Scientist: The target is ribosomal RNA small subunit methyltransferase G from Paracoccus.

Target sequence: MTDVSRETKALAAYAALLRKWNPAINLVSPKTLDQIETRHVADSRALVAVAADAFGSWLDIGSGGGLPGLVVAIMRPDLTVTLVESDHRKSSFLRTAIRELGLENASVITGRVEHLDALFAANISARALAPLPLLMAYVARHLTASGRAWLMKGRNWRTEVSEARREWNFDLITHPSPTEPDAAILEITGIRHV

Starting binder: MDDLDYEALRRMSAAEAAAAVKRSELFRAFVRAARRGPAYLLMYFYDPDGEKVGRLGIRRLDVDIFLELALERAEELGLRYRFEVRR

Backbone model:
Amino acid sequence: MTDVSRETKALAAYAALLRKWNPAINLVSPKTLDQIETRHVADSRALVAVAADAFGSWLDIGSGGGLPGLVVAIMRPDLTVTLVESDHRKSSFLRTAIRELGLENASVITGRVEHLDALFAANISARALAPLPLLMAYVARHLTASGRAWLMKGRNWRTEVSEARREWNFDLITHPSPTEPDAAILEITGIRHV
Amino acid sequence: MDDLDYEALRRMSAAEAAAAVKRSELFRAFVRAARRGPAYLLMYFYDPDGEKVGRLGIRRLDVDIFLELALERAEELGLRYRFEVRR
């Protein structure tokens, strides 16, 4: 089986798992179930495309149903991916998905990211976990000095950046999202307290 | 190496521009590279002042999903762009 064929089958199997488990544990909005591939997975694939030059360790915080963390693990088997999720049912889903998809590069920590000792990740991703000012504290704790954060933000991202700038200095690249017109993928480096 | 006419692309619809990119020597080079190992069609975005404002690494598998959408997004945001093949 080619790497392209394996990746395609894994993404399809992951979408099927999301559909299967969603009625029980609410991994995505029920209104968007018909759009798992075209919205939820595609947004995460866009993040992987933005982060094409990433290497090393990858920490996905507040992983939920594994968006974007499991998509990163599927598309980038060369990265070591750790998913942090505090909800026991969601973390059990993540472990099941890792096993069924055969993902040797992924692992799950069940817990609250703010309660963990620093994980020293080269890359950190987050989607819908917290407003940017609070999220910066989580990222700063777990990111290596030369690391990069890849934060998926919606229509209010400019306001959230302004608010975060009150407490934090950081370098920022605002990658346009190919899938969401008003959204951005924030690449953040050099995080320092004001 | 880059055989694309970016002024012409900007006058096309996103669908027409995507088709033109797919017919280019640049894209054929990308397809050849992707057969040999990991490769990307990198799309760099620039604001009107020429400052780089982002990038997208499009794998062969992602072309049918992202190329047209990325071209449409660049038009909507008034961004210029360049393509490059990268391993």
């Amino acid at each position: 089986m080619t790497d392209v064929s394996r990746e395609t089958k894994a993404l399809a199997a992951y979408a099927a798992l999301l559909r299967k488990w969603n009625p029980a544990i609410n991994l995505v909005s029920p209104k968007t179930l018909d759009q798992i591939e075209t919205r939820h997975v595609a947004d995460s694939r866009a993040l992987v495309a933005v982060a094409a030059d990433a290497f090393g360790s990858w920490l996905d915080i507040g992983s939920g149903g594994g968006l974007p963390g499991l998509v990163v693990a599927i598309m980038r088997p060369d990265l070591t991916v750790t998913l942090v999720e505090s909800d026991h049912r969601k973390s059990s889903f993540l472990r099941t998905a890792i096993r069924e998809l055969g993902l040797e590069n992924a692992s799950v920590i069940t817990g609250r990211v703010e309660h963990l000792d620093a994980l020293f990740a080269a890359n950190i991703s987050a989607r819908a976990l917290a407003p940017l000012p609070l999220l910066m504290a989580y990222v700063a704790r777990h990111l290596t000095a030369s690391g990069r954060a890849w934060l998926m933000k919606g229509r209010n991202w400019r306001t959230e950046v302004s608010e975060a700038r009150r407490e934090w200095n950081f370098d920022l690249i605002t990658h346009p999202s190919p899938t969401e017109p008003d959204a951005a993928i924030l690449e953040i480096t050099g995080i320092r307290h004001v | 190496m880059d055989d694309l006419d970016y002024e012409a692309l900007r006058r096309m619809s996103a669908a027409e521009a995507a088709a033109a990119v797919k017919r280019s020597e640049l894209f054929r080079a990308f397809v050849r590279a992707a057969r040999r190992g990991p490769a990307y069609l990198l799309m760099y975005f620039y604001d009107p002042d020429g400052e780089k404002v982002g990038r997208l690494g499009i794998r062969r598998l992602d072309v049918d999903i992202f190329l047209e959408l990325a071209l449409e997004r660049a038009e909507e945001l008034g961004l210029r762009y360049r393509f490059e093949v990268r391993r």

Colleague: All structures here are computed, and every change in binding reflects how a prediction scores the interface, with nothing measured.

Scientist: The first trial makes F66L and R73Q, both in the binder's fourth helix. What happens?

Colleague: Computed binding goes down sharply. In the starting binder, Phe66 rests against the target's Arg45, Ala46 and Pro178, while Arg73 hydrogen-bonds to the backbone of target Ser177 and Pro178 and leans on Pro181. The variant cannot be placed reliably on the target, so its contacts are unknown and neither edit can be singled out.

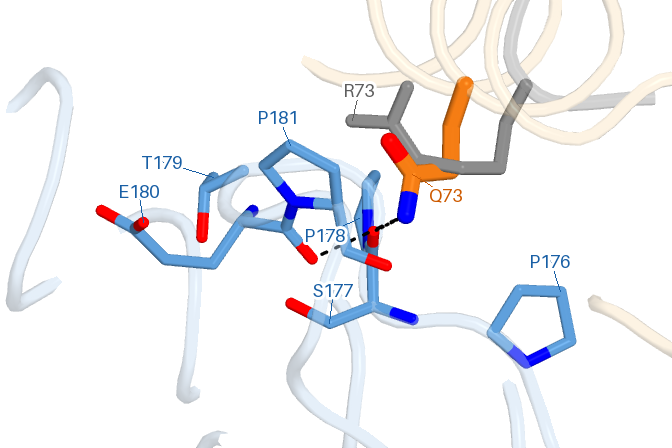
R73Q is shown near the target's Ser177, Pro178 and Pro181, with the old side chain gray, the new one orange and target residues blue. Only one of the repeated predictions is pictured each time, with dashes for its possible hydrogen bonds; the discussion ignores those that don't recur across predictions.

Scientist: And R73Q alone?

Colleague: That is also predicted to bind far worse, again without a trustworthy pose, so this edit could account for the previous loss by itself. Glutamine is shorter and uncharged, and in this setting it may be unable to replace arginine's hold on the target loop. The starting binder remains the parent.

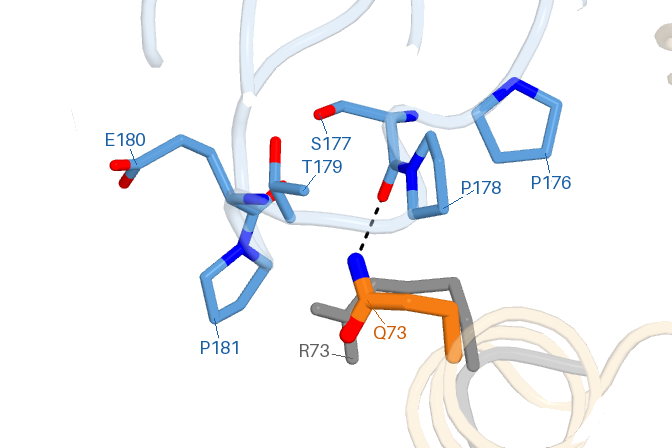
R73Q is shown beside the target loop from Pro176 to Pro181.

Scientist: What about I65F with E76R, in the same helix?

Colleague: The pair is predicted to boost binding and becomes the parent. Ile65 only grazes target Arg45, whereas the phenylalanine ring lies against both Ala42 and Arg45. Glu76 brushes target Pro181, and its replacement arginine has no consistent contact in this model. Nearby, binder Phe66 picks up target Ala49, while Arg73 loses its bond to Pro178. Fuller coverage of the target helix is a plausible cause, but the charge reversal may also count, since the target loop carries Glu180 and Asp182.

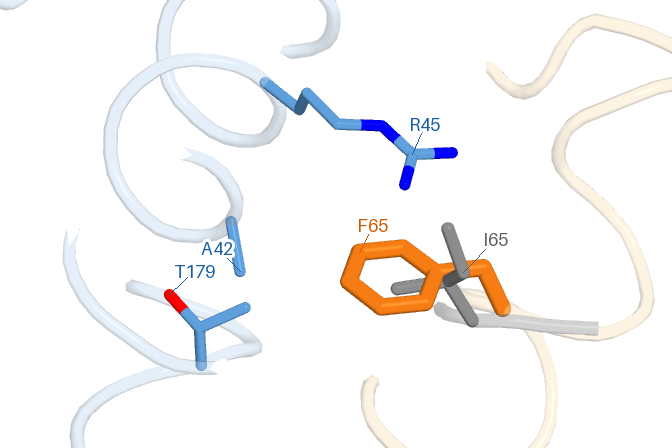
I65F is shown with the target's Ala42, Arg45 and Thr179.

Scientist: How does R73Q fare on this new parent?

Colleague: Here computed binding goes up, and the edit is carried forward. Gln73 keeps the hydrogen bond to the backbone of target Ser177 and the contact with Pro181, and adds a bond to the Pro181 backbone. Its amide suits a loop with exposed backbone groups. The same edit is very costly in the starting binder, so its value depends on Phe65, Arg76 or both. Perhaps they hold the helix where a shorter side chain can reach.

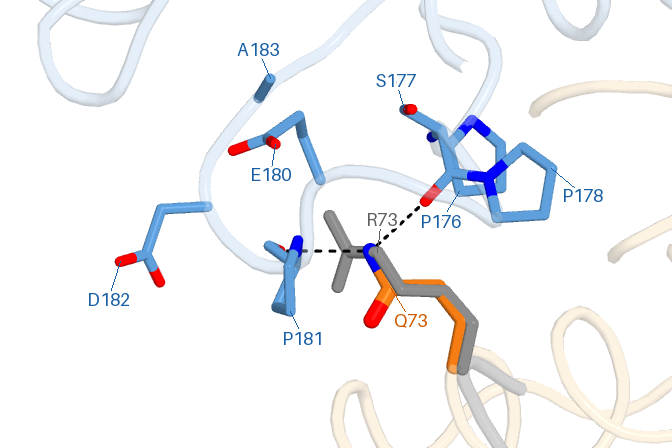
R73Q is shown with the target loop, including Ser177, Pro178 and Pro181.

Scientist: Next is L77Q, about a helical turn further along.

Colleague: Predicted binding is essentially unchanged, so the parent stays. Leu77 only skims target Pro176, and glutamine skims Pro176 and Pro181. Contact this light seems to leave little preference between a greasy side chain and a polar one.

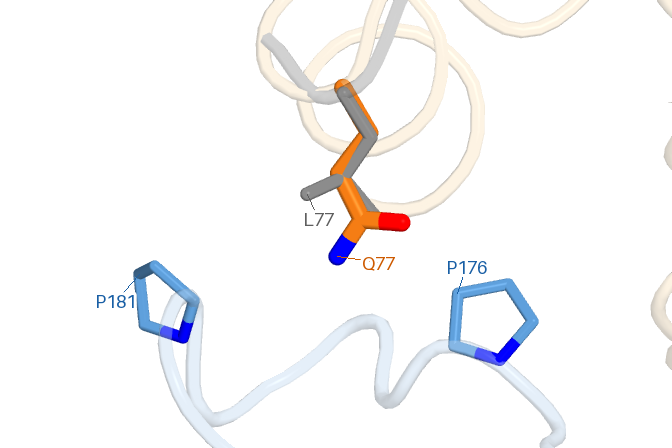
L77Q is shown near the target's Pro176 and Pro181.

Scientist: What does F66L do by itself?

Colleague: It is about level with the parent by the score, and is not kept. Phe66 spans the target's Arg45, Ala46, Ala49 and Pro178, while leucine retains only Pro178. The contacts don't explain why that loss costs so little, though a smaller hydrophobic residue may suffice with Phe65 next door.

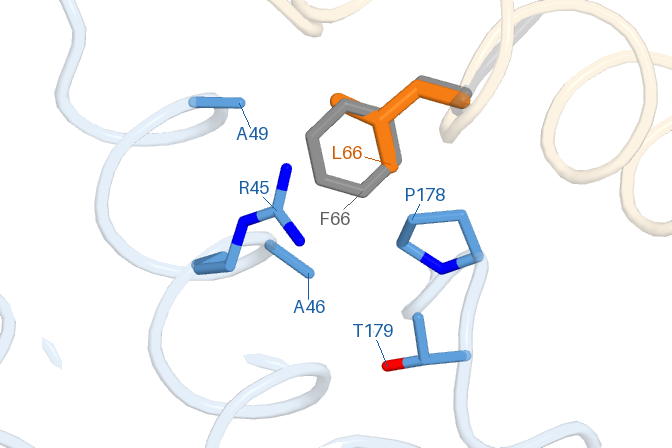
F66L is shown among the target's Arg45, Ala46, Ala49, Pro178 and Thr179.

Scientist: Then F45S in the binder's first strand, together with R59Y in a loop?

Colleague: Together they are predicted to diminish binding greatly, and both are dropped. Phe45 covers target Pro176, which serine no longer holds, although binder Leu77 now settles against it. Arg59 forms a salt bridge with target Glu7. Tyrosine gives that up, instead touching target Ala52 and hydrogen-bonding to its backbone. The new contacts apparently fail to repay the lost ring contact and charge pair, but either edit could be responsible.

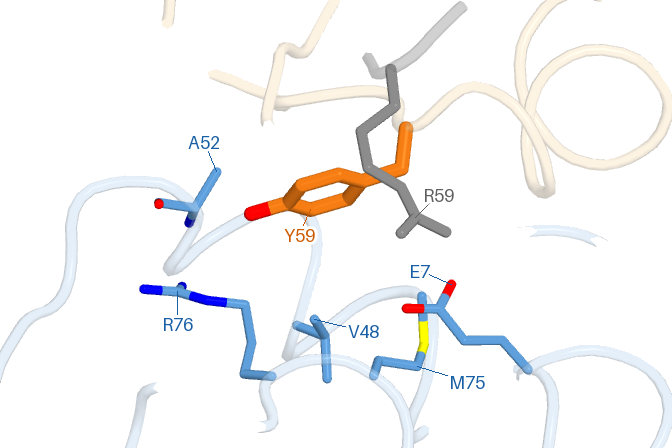
R59Y is shown with target residues including Glu7, Ala52 and Met75.

Scientist: What comes of R55L, in the second strand, with R76Y?

Colleague: The variant is far inferior by the score and has no dependable pose, so the parent stands. Binder Arg55 makes salt bridges with target Asp53 and Glu187, despite the like charge of Arg148 nearby. It also lies along target His175, with a backbone hydrogen bond to it. Binder Arg76, in this parent, rests on target Pro181. Leucine cannot pair with acidic residues, which makes R55L a natural suspect, though R76Y also removes a positive charge and may contribute.

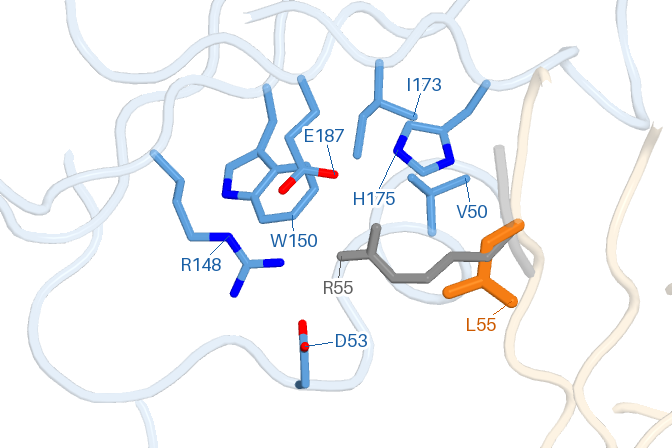
R55L is shown with target residues including Asp53, Arg148, His175 and Glu187.

Scientist: And F65I with L79I, the latter just past the fourth helix?

Colleague: Computed binding drops steeply, no convincing pose emerges, and neither edit is retained. The parent's Phe65 reaches the target's Ala42, Arg45 and Thr179, whereas Leu79 only brushes Pro176. Restoring isoleucine at 65 while keeping Gln73 recalls the early R73Q losses. That fits the idea that glutamine needs the ring's support, but L79I prevents a clean test.

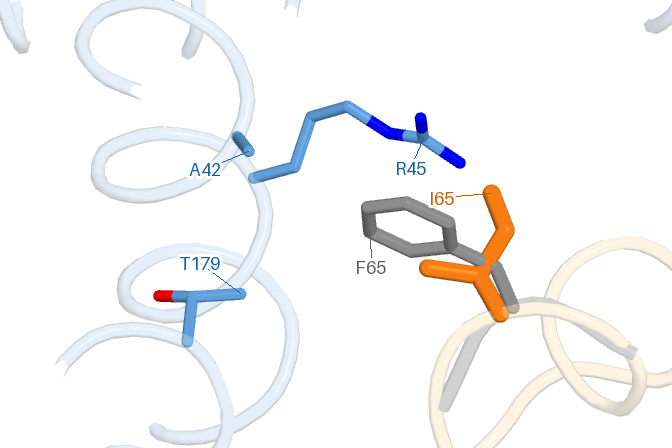
F65I is laid onto the earlier design's pose beside the target's Ala42, Arg45 and Thr179.

Scientist: How about L42W in the first strand and D47S in the loop after it?

Colleague: This variant is predicted to bind better and takes over as the parent. Leu42 has no lasting contact with the target, but the larger tryptophan reaches Ala52 and Asp53 in a target loop. Position 47 stays clear of the target as either aspartate or serine. The broad indole ring offers the visible explanation, though removing a negative charge could help indirectly.

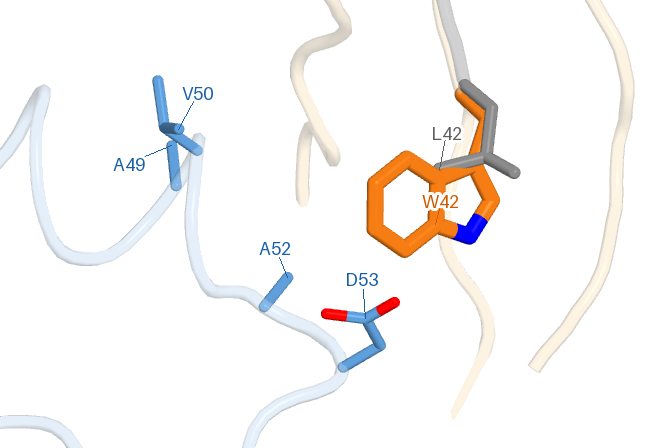
L42W is shown with the target's Ala49, Val50, Ala52 and Asp53.

Scientist: Next come P48E, in that same binder loop, and L61A, in the fourth helix.

Colleague: Computed binding hardly moves, and the parent is unchanged. Neither proline nor glutamate at 48 engages the target. Leu61, which meets target Glu7 in the starting binder, now sits against Val4, and alanine keeps that contact. Binder Phe65 loses touch with target Thr179. The pair suggests that bulk at 61 is dispensable.

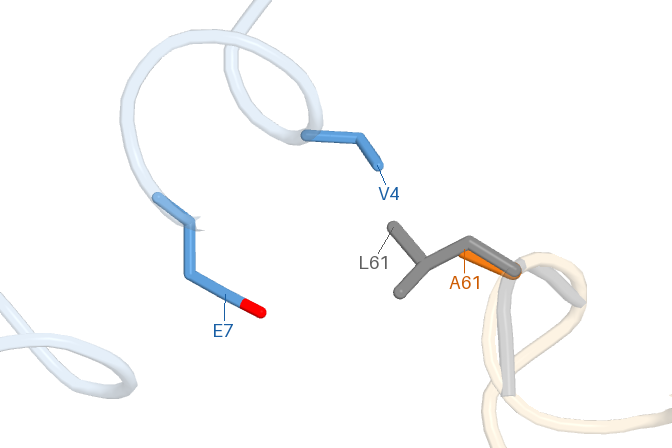
L61A is shown near the target's Val4 and Glu7.

Scientist: What does G54I do, in the second strand?

Colleague: It is predicted to weaken binding severely and is discarded. Gly54 lies in light contact with the target's Ile173, His175 and Pro176, and the isoleucine variant yields no reliable pose. Glycine probably lets the binder strand approach closely, leaving too little room for a branched side chain.

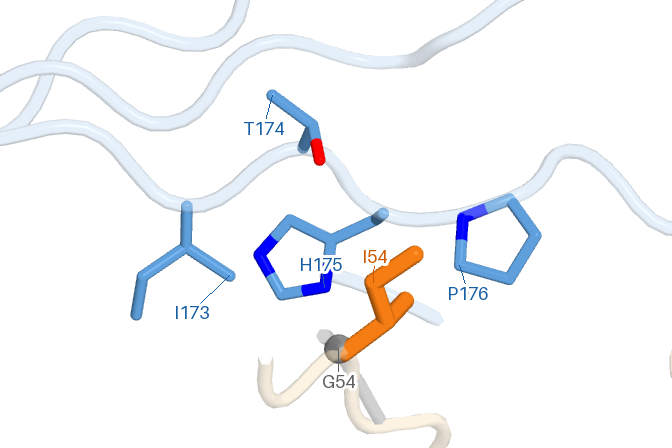
G54I is laid onto the earlier design's pose beside the target's Ile173, Thr174, His175 and Pro176.

Scientist: And G54Y at the same position?

Colleague: It too is far inferior by the score, so glycine stays. Tyrosine does lie against target His175 and Pro176, and binder Arg59 gains a hydrogen bond to the backbone of target Met75. But binder Phe45 loses Pro176, and Arg55 loses both its packing and its backbone bond with His175. The ring seems to make its contacts by displacing its neighbours, so both edits point to a shortage of space.

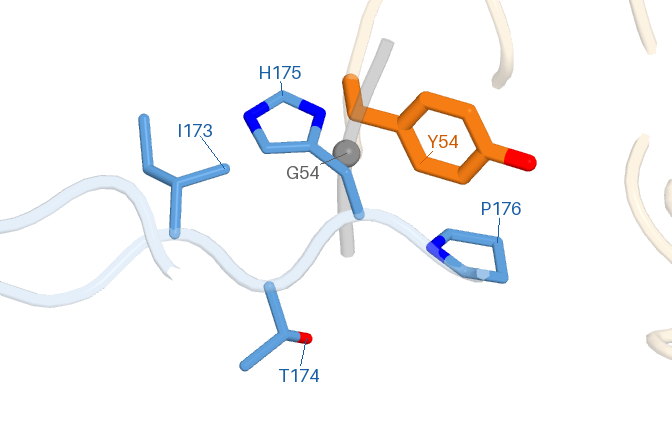
G54Y is shown beside the target stretch from Ile173 to Pro176.

Scientist: What about A15R and V31A, in the binder's second and third helices?

Colleague: They leave predicted binding about where it is and are not carried forward. Neither position makes sustained contact with the target before or after, which probably explains the indifference.

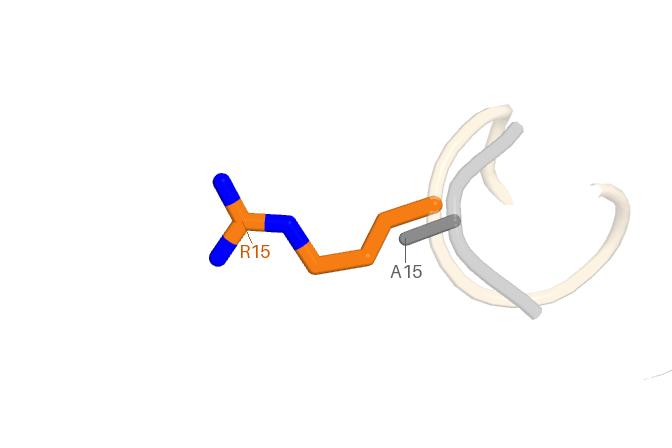
A15R is shown with no target residue close enough to be drawn.

Scientist: And L77Q, now on the parent containing Trp42 and Ser47?

Colleague: Again there is no appreciable change by the score, and leucine stays. As before, leucine grazes target Pro176, while glutamine grazes Pro176 and Pro181. Position 77 appears peripheral in both settings.

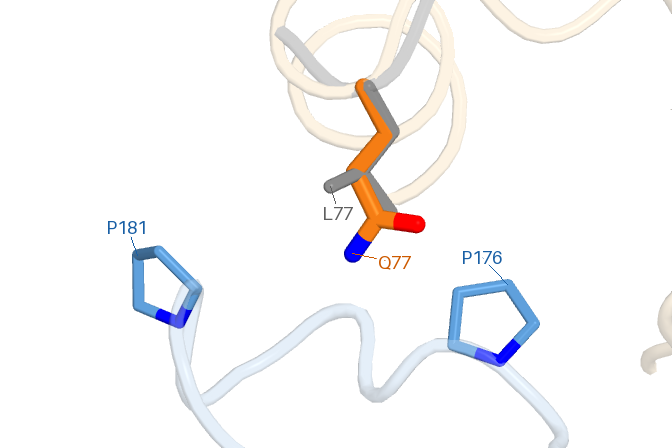
L77Q is shown alongside the target's Pro176 and Pro181.

Scientist: Which design comes out best overall?

Colleague: The one carrying L42W, D47S, I65F, R73Q and E76R. It is predicted to bind far better than the starting binder, with a confidently modelled interface.

Final binder: MDDLDYEALRRMSAAEAAAAVKRSELFRAFVRAARRGPAYLWMYFYSPDGEKVGRLGIRRLDVDFFLELALEQAERLGLRYRFEVRR

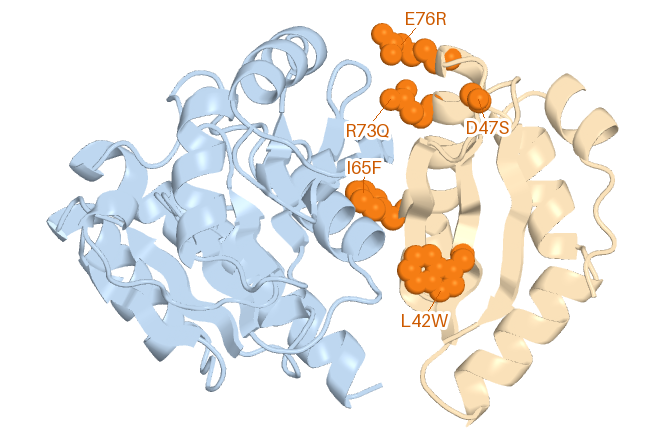
The final complex is shown with the target pale blue, the binder pale orange and the side chains that differ from the start as orange spheres.

Scientist: So what does this target want from a binder?

Colleague: The predictions favor hydrophobic cover over the target helix from Ala42 to Val50 and the neighbouring Pro178, supplied by binder Leu56, Phe65, Phe66 and Leu69. Aromatic rings extend that cover, with binder Tyr40 and Trp42 at target Ala52, and Phe45 at Pro176. Leucine is tolerated at 66 alongside Phe65, and positions 61 and 77 seem forgiving.

Around that patch, the models pair opposite charges: binder Arg55 with target Asp53 and Glu187, Arg59 with Glu7, Asp62 with Arg45 and, in the final design, Arg76 with Asp182. Binder Gly57 bonds backbone to backbone with target Ala49. Position 73 suits a hydrogen-bond donor for the target loop at Ser177 and Pro181, with glutamine favored only in the company of Phe65 and Arg76.

The clearest thing to avoid is bulk at binder position 54, where the predictions favor glycine. They also argue for keeping Phe45, Arg55, Arg59, Phe65 and Arg76, although the losses on replacing those all come from paired edits.